# Substitutions in an antibody Fv against a RelE/ParE family toxin

The target is a type II toxin-antitoxin system RelE/ParE family toxin from Streptosporangiaceae.

Target sequence: MAFTIILGSKIAEEQVDSLTDSEFAALMEVYETLRLVPENGEKLKREAPDGSAIRMITHRGIEVIYHIVGHAVEVVIIRVNRFPT

Starting Fv, with VH and VL each numbered sequentially: VH: QVQLVQSGAEVKKPGASVKVSCKASGYNFIKHDISWVRQAPGQGIEWMGWISGFSGTTNYAQKVQGRVTMTTDRSTSTAYMDLRSLRSDDTAVYYCARFPDPGAGYVRYDFSEVVWGQGTTVTVSS VL: DVVMTQSPLSLPVTLGQPASISCRSSQSLVGASGNTYLNWFQQRPGQSPRRLIYKASDRDSGVPDRFSGSGSGTDFTLKISRVEAEDVGFYYCMQDLQLPLTFGGGTKVEIK

This is the structural model for those sequences.
């Protein structure tokens, strides 16, 4: 079952809006992974307020921080950062 | 500031086609989707479909499936809605809008501003 | 398709008095995340609609605090605490839980 991706804050939406076209294309590739196999991201030591693990994927100069709301089949994006490569 | 500006009013005969444009400004066009809705005189609002600014992927309401084509032009940040085989009950004000949901494909922008174009009156009469 | 039913269809009000508009959905608008995907739009005479409320109760940016939304599940209410002349027009609820997007039939607010 494919996950719905939610930009979880105004900050995350602003980060996406600031990406270059090339960075946005990279983000779209990350979105494809997140909608199908979001558990593939690296677990970080922190948890979201609902107790789910905060996870990270890096790809082509961007870093996506997110958590999975498994009962909702949702991925909530916390941050989309630029990543020096 | 986010703004959607539509093309001007159209008068058409039954059987003709109409193509309405919707020029976006104030945001990165490819990162959001555009919905099209219409409002017949004295009636409520009917969703017609949406198009992704990034991929050009479309989703059409069943009522207009087969008669509508939605497209985009990234270079001008413009969305288009082409409605064919016009009937008198297609007379309406047509709006483009940037909605936060339905999750354009599979991504929802829960905090984005909702913006509507100014509307385009299409009159279909013999 | 999710059917949205508004009442009343027409709501004559006195300036400075409260107004209340009801919207019902044919199914729950609570998504799997727990968010409620119900919006309220205002359409002033001769203008395009604007969003007032999203997620059933959150005011959109720039919306006066006299507008409030409430409800969950299938039963929703938009309230205007003190009606002003500029509030004349049509009000629509809309669900954005699933496609197709569907709107209520509208409520006309007018001054008595």
């Amino acid at each position: 079952m494919a996950f719905t991706i939610i930009l979880g804050s105004k900050i995350a939406e602003e980060q996406v809006d600031s990406l270059t076209d090339s960075e946005f294309a990279a983000l779209m590739e990350v979105y494809e992974t997140l909608r199908l196999v979001p558990e593939n991201g690296e677990k970080l030591k922190r948890e979201a307020p609902d107790g789910s693990a905060i996870r990270m994927i890096t790809h082509r100069g961007i870093e996506v921080i997110y958590h999975i709301v498994g009962h909702a089949v949702e991925v909530v994006i916390i941050r989309v950062n630029r990543f020096p490569t | 500031q986010v703004q959607l500006v539509q093309s001007g009013a159209e008068v058409k005969k039954p059987g003709a086609s109409v193509k309405v444009s919707c020029k976006a400004s104030g945001y990165n066009f490819i990162k959001h989707d555009i919905s099209w809705v219409r409002q017949a005189p004295g009636q409520g609002i009917e969703w017609m479909g949406w198009i992704s600014g990034f991929s050009g992927t479309t989703n059409y309401a069943q009522k207009v499936q087969g008669r509508v084509t939605m497209t985009t032009d990234r270079s001008t940040s413009t969305a288009y809605m082409d409605l064919r085989s016009l009937r008198s009950d297609d007379t309406a004000v047509y709006y483009c809008a940037r909605f936060p949901d339905p999750g354009a494909g599979y991504v929802r922008y829960d905090f984005s501003e909702v913006v509507w174009g100014q509307g385009t009156t299409v009159t279909v009469s013999s | 398709d999710v059917v949205m039913t508004q009442s009343p269809l027409s709501l004559p009000v006195t300036l400075g008095q409260p107004a209340s508009i009801s919207c019902r959905s044919s199914q729950s608008l609570v998504g799997a995340s727990g968010n409620t995907y119900l919006n309220w739009f205002q359409q002033r005479p001769g203008q395009s609609p604007r969003r007032l409320i999203y997620k059933a109760s959150d005011r959109d940016s720039g919306v006066p605090d006299r507008f409030s939304g409430s409800g969950s599940g299938t039963d929703f209410t938009l309230k205007i605490s003190r009606v002003e002349a500029e509030d004349v027009g049509f009000y629509y609820c809309m669900q954005d839980l699933q496609l197709p997007l569907t709107f209520g039939g509208g409520t006309k607010v007018e001054i008595k």

All structures and outcomes here are computed, so they are plausible predictions that no measurement has confirmed.

## 1. VH phenylalanine 111 to asparagine

VH Phe111, in CDR-H3, rests against target Ser9, Lys10 and Glu13, and its backbone hydrogen-bonds to Glu13. What would you expect asparagine here to do to the strength of binding, if anything?

Probably weaken it greatly. The mutant has no reliable bound position, likely because a small polar amide cannot replace the ring's broad surface. The starting design remains the running best.

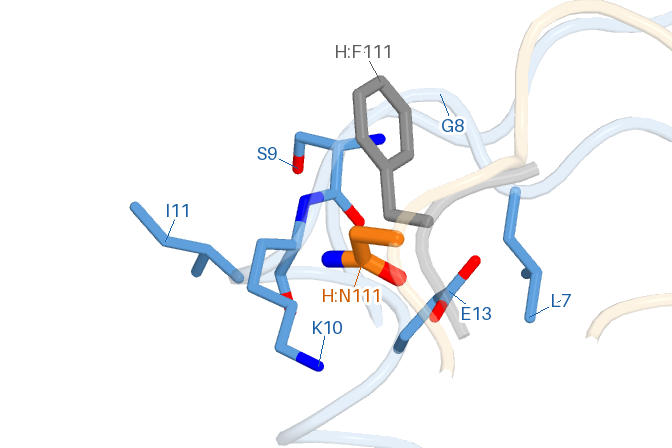
VH phenylalanine 111 (gray) to asparagine (orange), overlaid on the earlier pose, with target residues including Ser9, Lys10 and Glu13 in blue. Here and below, any dashes link polar atoms that lie close in one sampled model; the description keeps to bonds found in a majority of the models.

## 2. VH phenylalanine 54 to tyrosine and tyrosine 106 to glycine

VH Phe54, in CDR-H2, touches target Phe24, Ala25 and Met28. VH Tyr106, in CDR-H3, touches target Ile5 and Arg35 and pairs backbones with Ile5. True or false: compared with the running best, these substitutions change predicted binding very little.

False; predicted binding improves, and both are carried forward. Tyr54 keeps an aromatic ring against target Phe24 and Met28, while Gly106 makes no lasting contact in this model. The contacts do not explain the gain, and neither substitution can be credited alone.

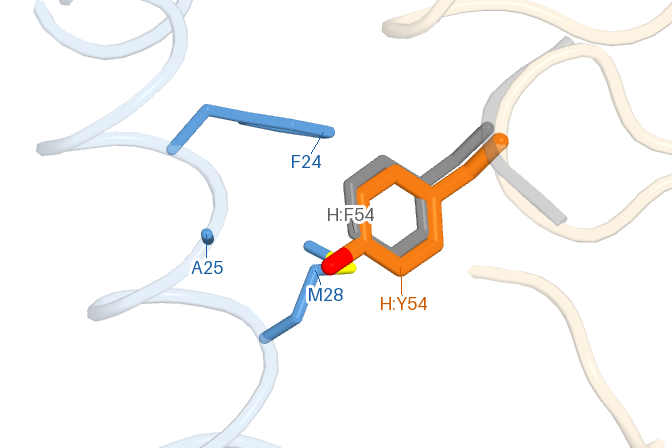
VH phenylalanine 54 to tyrosine, beside target Phe24, Ala25 and Met28.

## 3. VH arginine 108 to serine

VH Arg108, in CDR-H3, lies along a target strand, touching Ile6 and forming backbone hydrogen bonds with Ile5 and Leu7. True or false: serine here makes the Fv a weaker predicted binder.

True, it is predicted to become far weaker, with no dependable placement on the target. Serine could form the same backbone bonds, so the loss suggests that arginine's side chain helps hold this pairing together.

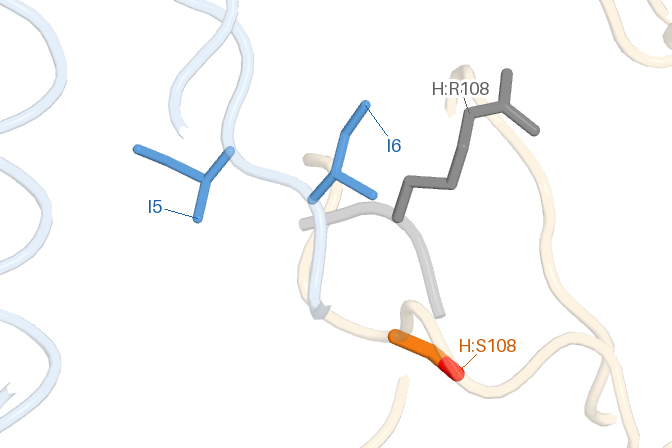
VH arginine 108 to serine, overlaid on the earlier pose, with target Ile5 and Ile6.

## 4. VH arginine 108 to leucine

VH Arg108, still paired with the target strand from Ile5 to Leu7, now gives way to a branched hydrocarbon side chain. Is this mutant expected to be worse at binding than the running best?

Yes, it is predicted to be much worse, and its bound position is uncertain. Hydrophobicity beside target Ile6 seems insufficient; arginine's reach, its charge or both may matter.

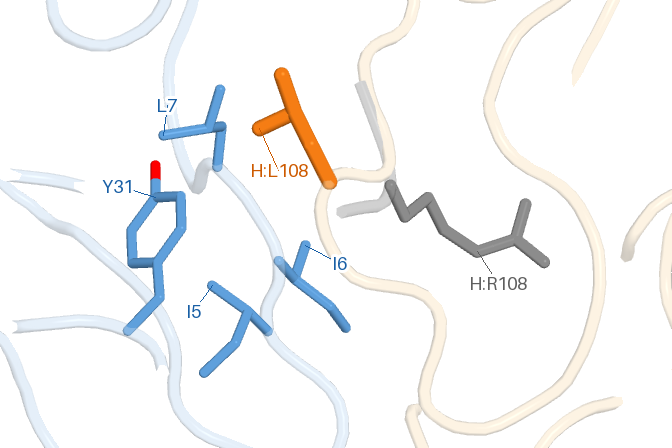
VH arginine 108 to leucine, overlaid on the earlier pose, with target Ile5, Ile6, Leu7 and Tyr31.

## 5. VH isoleucine 30 to tryptophan and tyrosine 54 to glycine

VH Ile30, in CDR-H1, meets Asp21 and Phe24 on a target helix, where VH Tyr54 covers Phe24 and Met28. What would you expect this pair to do to binding strength?

Probably weaken it sharply. No convincing complex emerges. Glycine removes a ring from a hydrophobic patch and tryptophan may crowd the helix, but their effects cannot be separated.

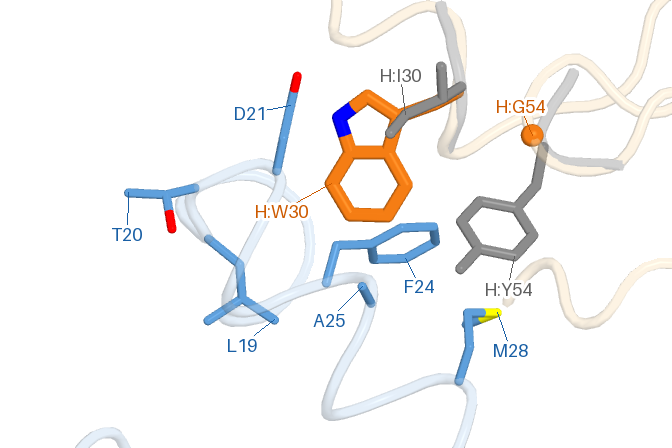
VH isoleucine 30 to tryptophan and tyrosine 54 to glycine, overlaid on the earlier pose, near target Asp21, Phe24 and Met28.

## 6. VH lysine 31 to leucine and tyrosine 54 to tryptophan

VH Lys31, in CDR-H1, hydrogen-bonds to the backbone of target Val16, Asp17 and Leu19 and leans on Phe24. VH Tyr54 touches target Phe24 and Met28. True or false: these substitutions change predicted binding very little.

False; predicted binding deteriorates severely, and the Fv cannot be placed reliably. Lysine's amine suits the exposed carbonyls at a helix end, which leucine's side chain cannot hydrogen-bond to. That loss, tryptophan's bulk or both could be responsible.

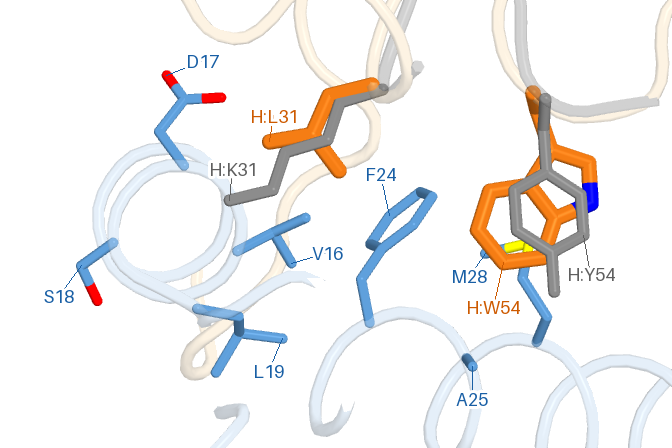
VH lysine 31 to leucine and tyrosine 54 to tryptophan, overlaid on the earlier pose, near target Val16, Asp17, Leu19, Phe24 and Met28.

## 7. VH proline 100 to threonine

VH Pro100, early in CDR-H3, has no consistent contact with the target. True or false: threonine here makes the Fv a weaker predicted binder.

False, it becomes a stronger predicted binder and the new running best. Thr100 makes no steady contact either, but VH Phe111 now also reaches target Gly8. Releasing proline's backbone constraint may let the loop settle more closely.

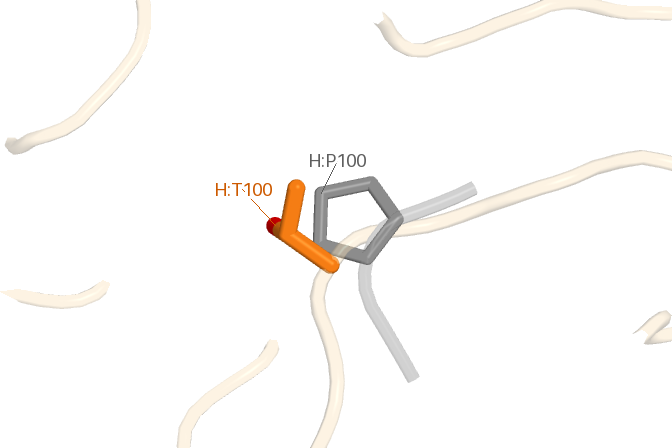
VH proline 100 to threonine, with no target residue near enough to draw.

## 8. VH proline 102 to phenylalanine and phenylalanine 111 to tryptophan

In CDR-H3, VH Pro102 makes no lasting target contact, while VH Phe111 covers target Gly8 through Lys10 and bonds to Glu13 through its backbone. Is this mutant expected to bind worse than the running best?

Yes, the prediction is far worse. Phe102 gains no contact, and Trp111 covers the same residues but loses the backbone bond. VH Ser112 also loses a hydrogen bond to target Glu13, and VH Ile30 leaves target Phe24. Together, the larger residues may distort the loop.

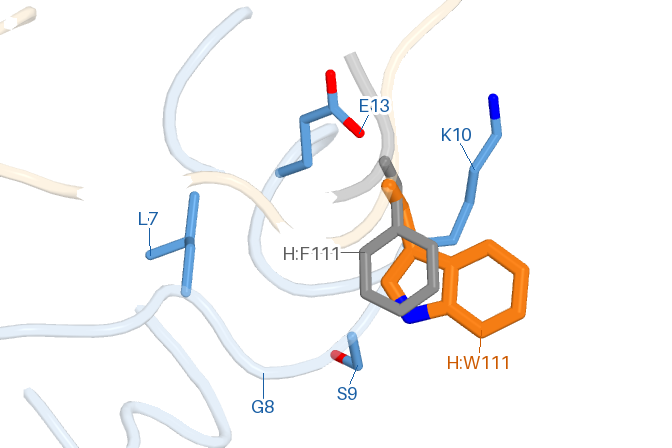
VH phenylalanine 111 to tryptophan, beside target Leu7 through Lys10 and Glu13.

## 9. VH glycine 106 to serine and arginine 108 to phenylalanine

In the running best, VH Gly106 now pairs backbones with target Ile5. VH Arg108 pairs with target Ile5 and Leu7 and touches Ile6. What would you expect these substitutions to do to binding, if anything?

Probably weaken it drastically. The bound arrangement becomes uncertain, as with the other Arg108 replacements. Losing arginine is a plausible cause, though Ser106 may contribute.

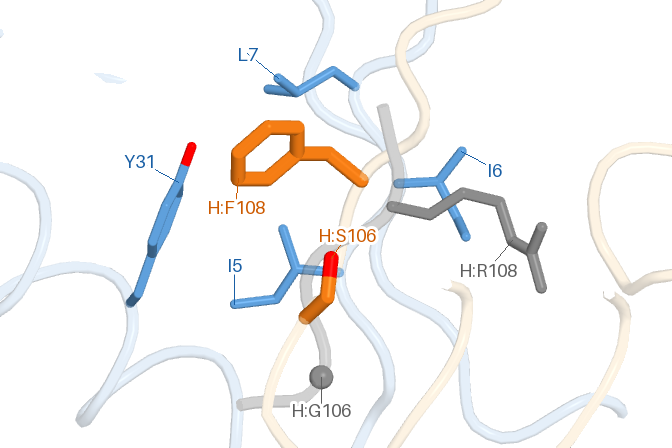
VH glycine 106 to serine and arginine 108 to phenylalanine, overlaid on the earlier pose, with target Ile5, Ile6, Leu7 and Tyr31.

## 10. VH phenylalanine 111 to tryptophan

VH Phe111, against target Gly8, Ser9, Lys10 and Glu13, is now replaced on its own. True or false: compared with the running best, tryptophan changes predicted binding very little.

False; predicted binding deteriorates. Trp111 touches the same residues and keeps the backbone bond to target Glu13, so the contacts leave the decline unexplained.

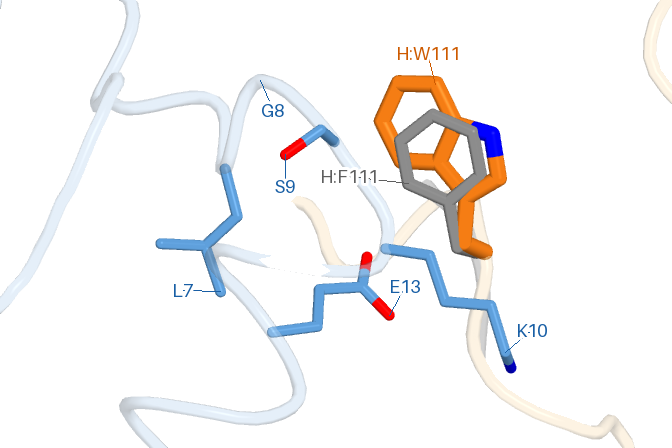
VH phenylalanine 111 to tryptophan, with target Gly8, Ser9, Lys10 and Glu13.

## 11. VH histidine 32 to aspartate

VH His32, in CDR-H1, hydrogen-bonds to target Asp17 in the starting design but only grazes it in the running best. True or false: aspartate here makes the Fv a weaker predicted binder.

True, it is predicted to become much weaker, with no well-defined complex. A likely reason is repulsion between the new carboxylate and target Asp17.

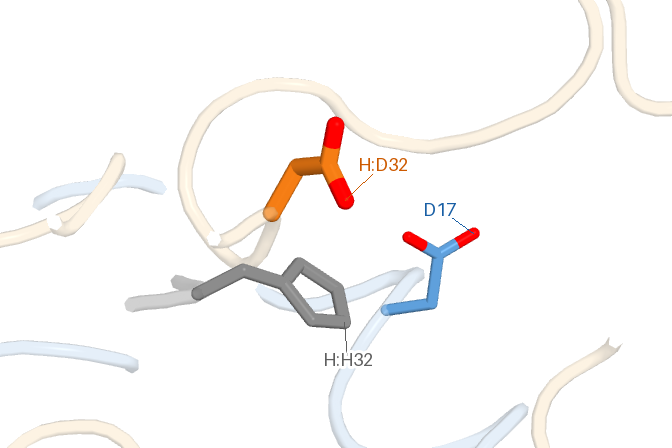
VH histidine 32 to aspartate, near target Asp17.

## 12. VH glycine 105 to proline

VH Gly105, in CDR-H3, hydrogen-bonds through its backbone to target Arg35. Is the proline mutant expected to be worse at binding than the running best?

Yes, it is computed to be far worse. The bond to Arg35 survives, but VH Ile30 loses contact with target Asp21. That hardly explains so large a drop; proline may restrict a loop shape that glycine allows.

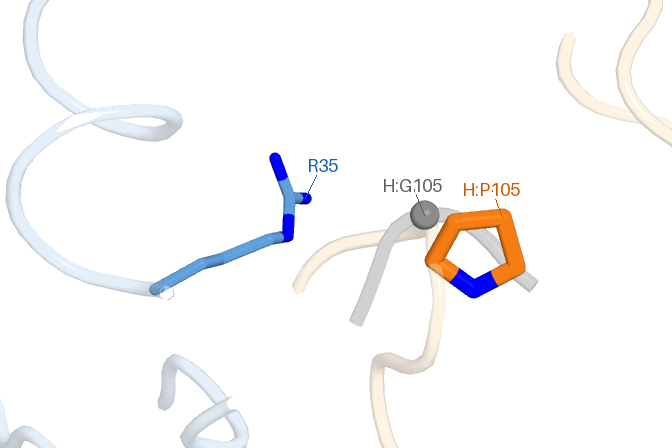
VH glycine 105 to proline, beside target Arg35.

## 13. VH aspartate 110 to leucine and phenylalanine 111 to tryptophan

VH Asp110 and Phe111, neighbours in CDR-H3, both bond to target Glu13 through their backbones, and Phe111 also covers target Gly8 through Lys10. What would you expect this pair to do to binding strength?

Probably little or nothing, so the running best stands. The backbone bonds persist, Trp111 covers the same patch, and Leu110 adds contact with target Ile6. This may offset the cost of tryptophan seen in mutant 10.

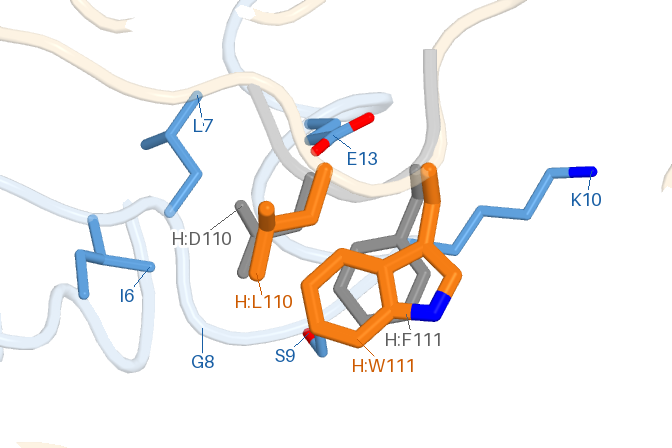
VH aspartate 110 to leucine and phenylalanine 111 to tryptophan, with target Ile6 through Lys10 and Glu13.

## 14. VH aspartate 110 to leucine

VH Asp110, whose only contact is its backbone bond to target Glu13, now changes alone. True or false: compared with the running best, leucine changes predicted binding very little.

True; predicted binding is about the same, and the mutant is not adopted. Leu110 keeps the bond and touches target Ile6, but this hydrophobic contact apparently brings no net gain by itself.

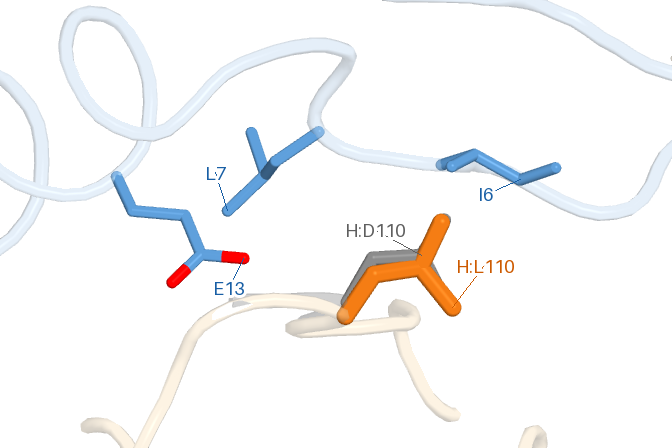
VH aspartate 110 to leucine, beside target Ile6, Leu7 and Glu13.

## 15. VH histidine 32 to arginine and aspartate 110 to leucine

VH His32 brushes target Asp17, and the backbone of VH Asp110 bonds to target Glu13. True or false: these substitutions make the Fv a weaker predicted binder.

False, it becomes a stronger predicted binder, and both are kept. Leu110 again touches target Ile6 and bonds to Glu13, while Arg32 has no stable partner. VH Ile30 no longer rests on target Phe24, nor VH Lys31 on Asp17, and VH Ser112 loses a hydrogen bond to Glu13, so the contacts do not explain the gain.

Since Leu110 alone is neutral, the benefit seems to come from Arg32, by itself or in combination. Positive charge may suit the acidic target surface around Asp17, which would also fit the poor result with aspartate at VH position 32.

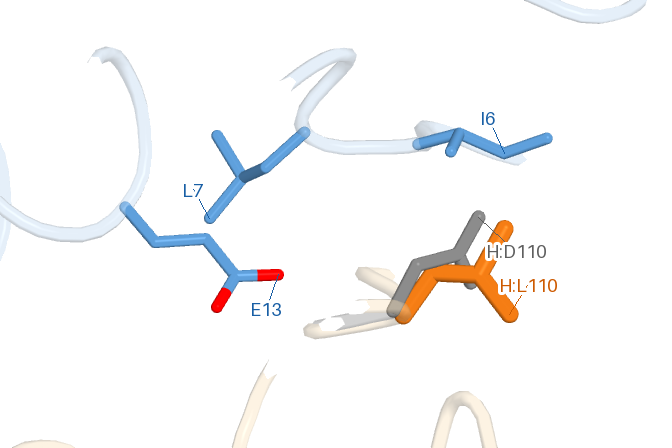
VH aspartate 110 to leucine, with target Ile6, Leu7 and Glu13.

## The best design and what this target favors

Mutant 15 is the overall best, with a confidently modelled interface and far better predicted binding than the start. It carries VH Arg32, Tyr54, Thr100, Gly106 and Leu110, with VL unchanged.

Final sequence: VH: QVQLVQSGAEVKKPGASVKVSCKASGYNFIKRDISWVRQAPGQGIEWMGWISGYSGTTNYAQKVQGRVTMTTDRSTSTAYMDLRSLRSDDTAVYYCARFTDPGAGGVRYLFSEVVWGQGTTVTVSS VL: DVVMTQSPLSLPVTLGQPASISCRSSQSLVGASGNTYLNWFQQRPGQSPRRLIYKASDRDSGVPDRFSGSGSGTDFTLKISRVEAEDVGFYYCMQDLQLPLTFGGGTKVEIK

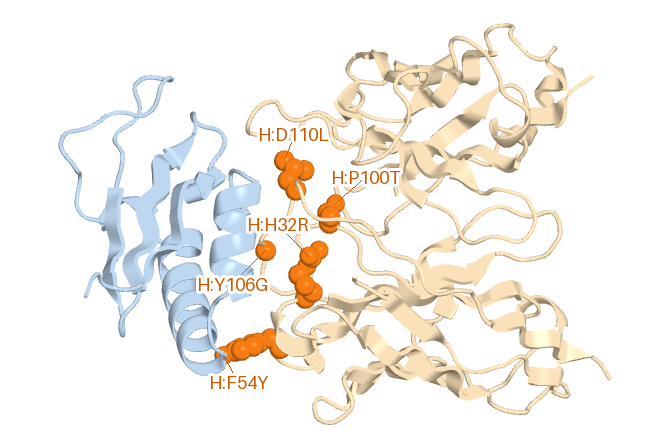
The final complex, with the target pale blue, the Fv pale orange and side chains that differ from the start as orange spheres.

The predictions favor a CDR-H3 that pairs with the target strand at Ile5 and Leu7 through the backbones of VH Gly106 and Arg108, and holds target Glu13 through the backbone of VH residues 110 to 112. Side chains matter here too: arginine is preferred at VH 108, phenylalanine at 111, glycine at 105 and threonine over proline at 100, while 110 accepts aspartate or leucine. VH Val107 and Tyr109 supply hydrophobic contact around target Leu7, and VL Ala32 and Ser33 meet target Ala72 and Glu74, though alternatives at these positions are untested.

Along the target helices, the favored design has VH Lys31 bonding to exposed backbone, VH Asn28 and Ile30 beside Asp21, and VH Tyr54 against Phe24 and Met28. It also has arginine at VH 32, in company with Leu110. The predictions argue against negative charge at VH 32, proline at 105, serine or leucine at 108 and a small polar residue at 111. Less certainly, since they come only from paired substitutions, they also discourage replacing VH Lys31, enlarging Ile30, or putting glycine or tryptophan at 54.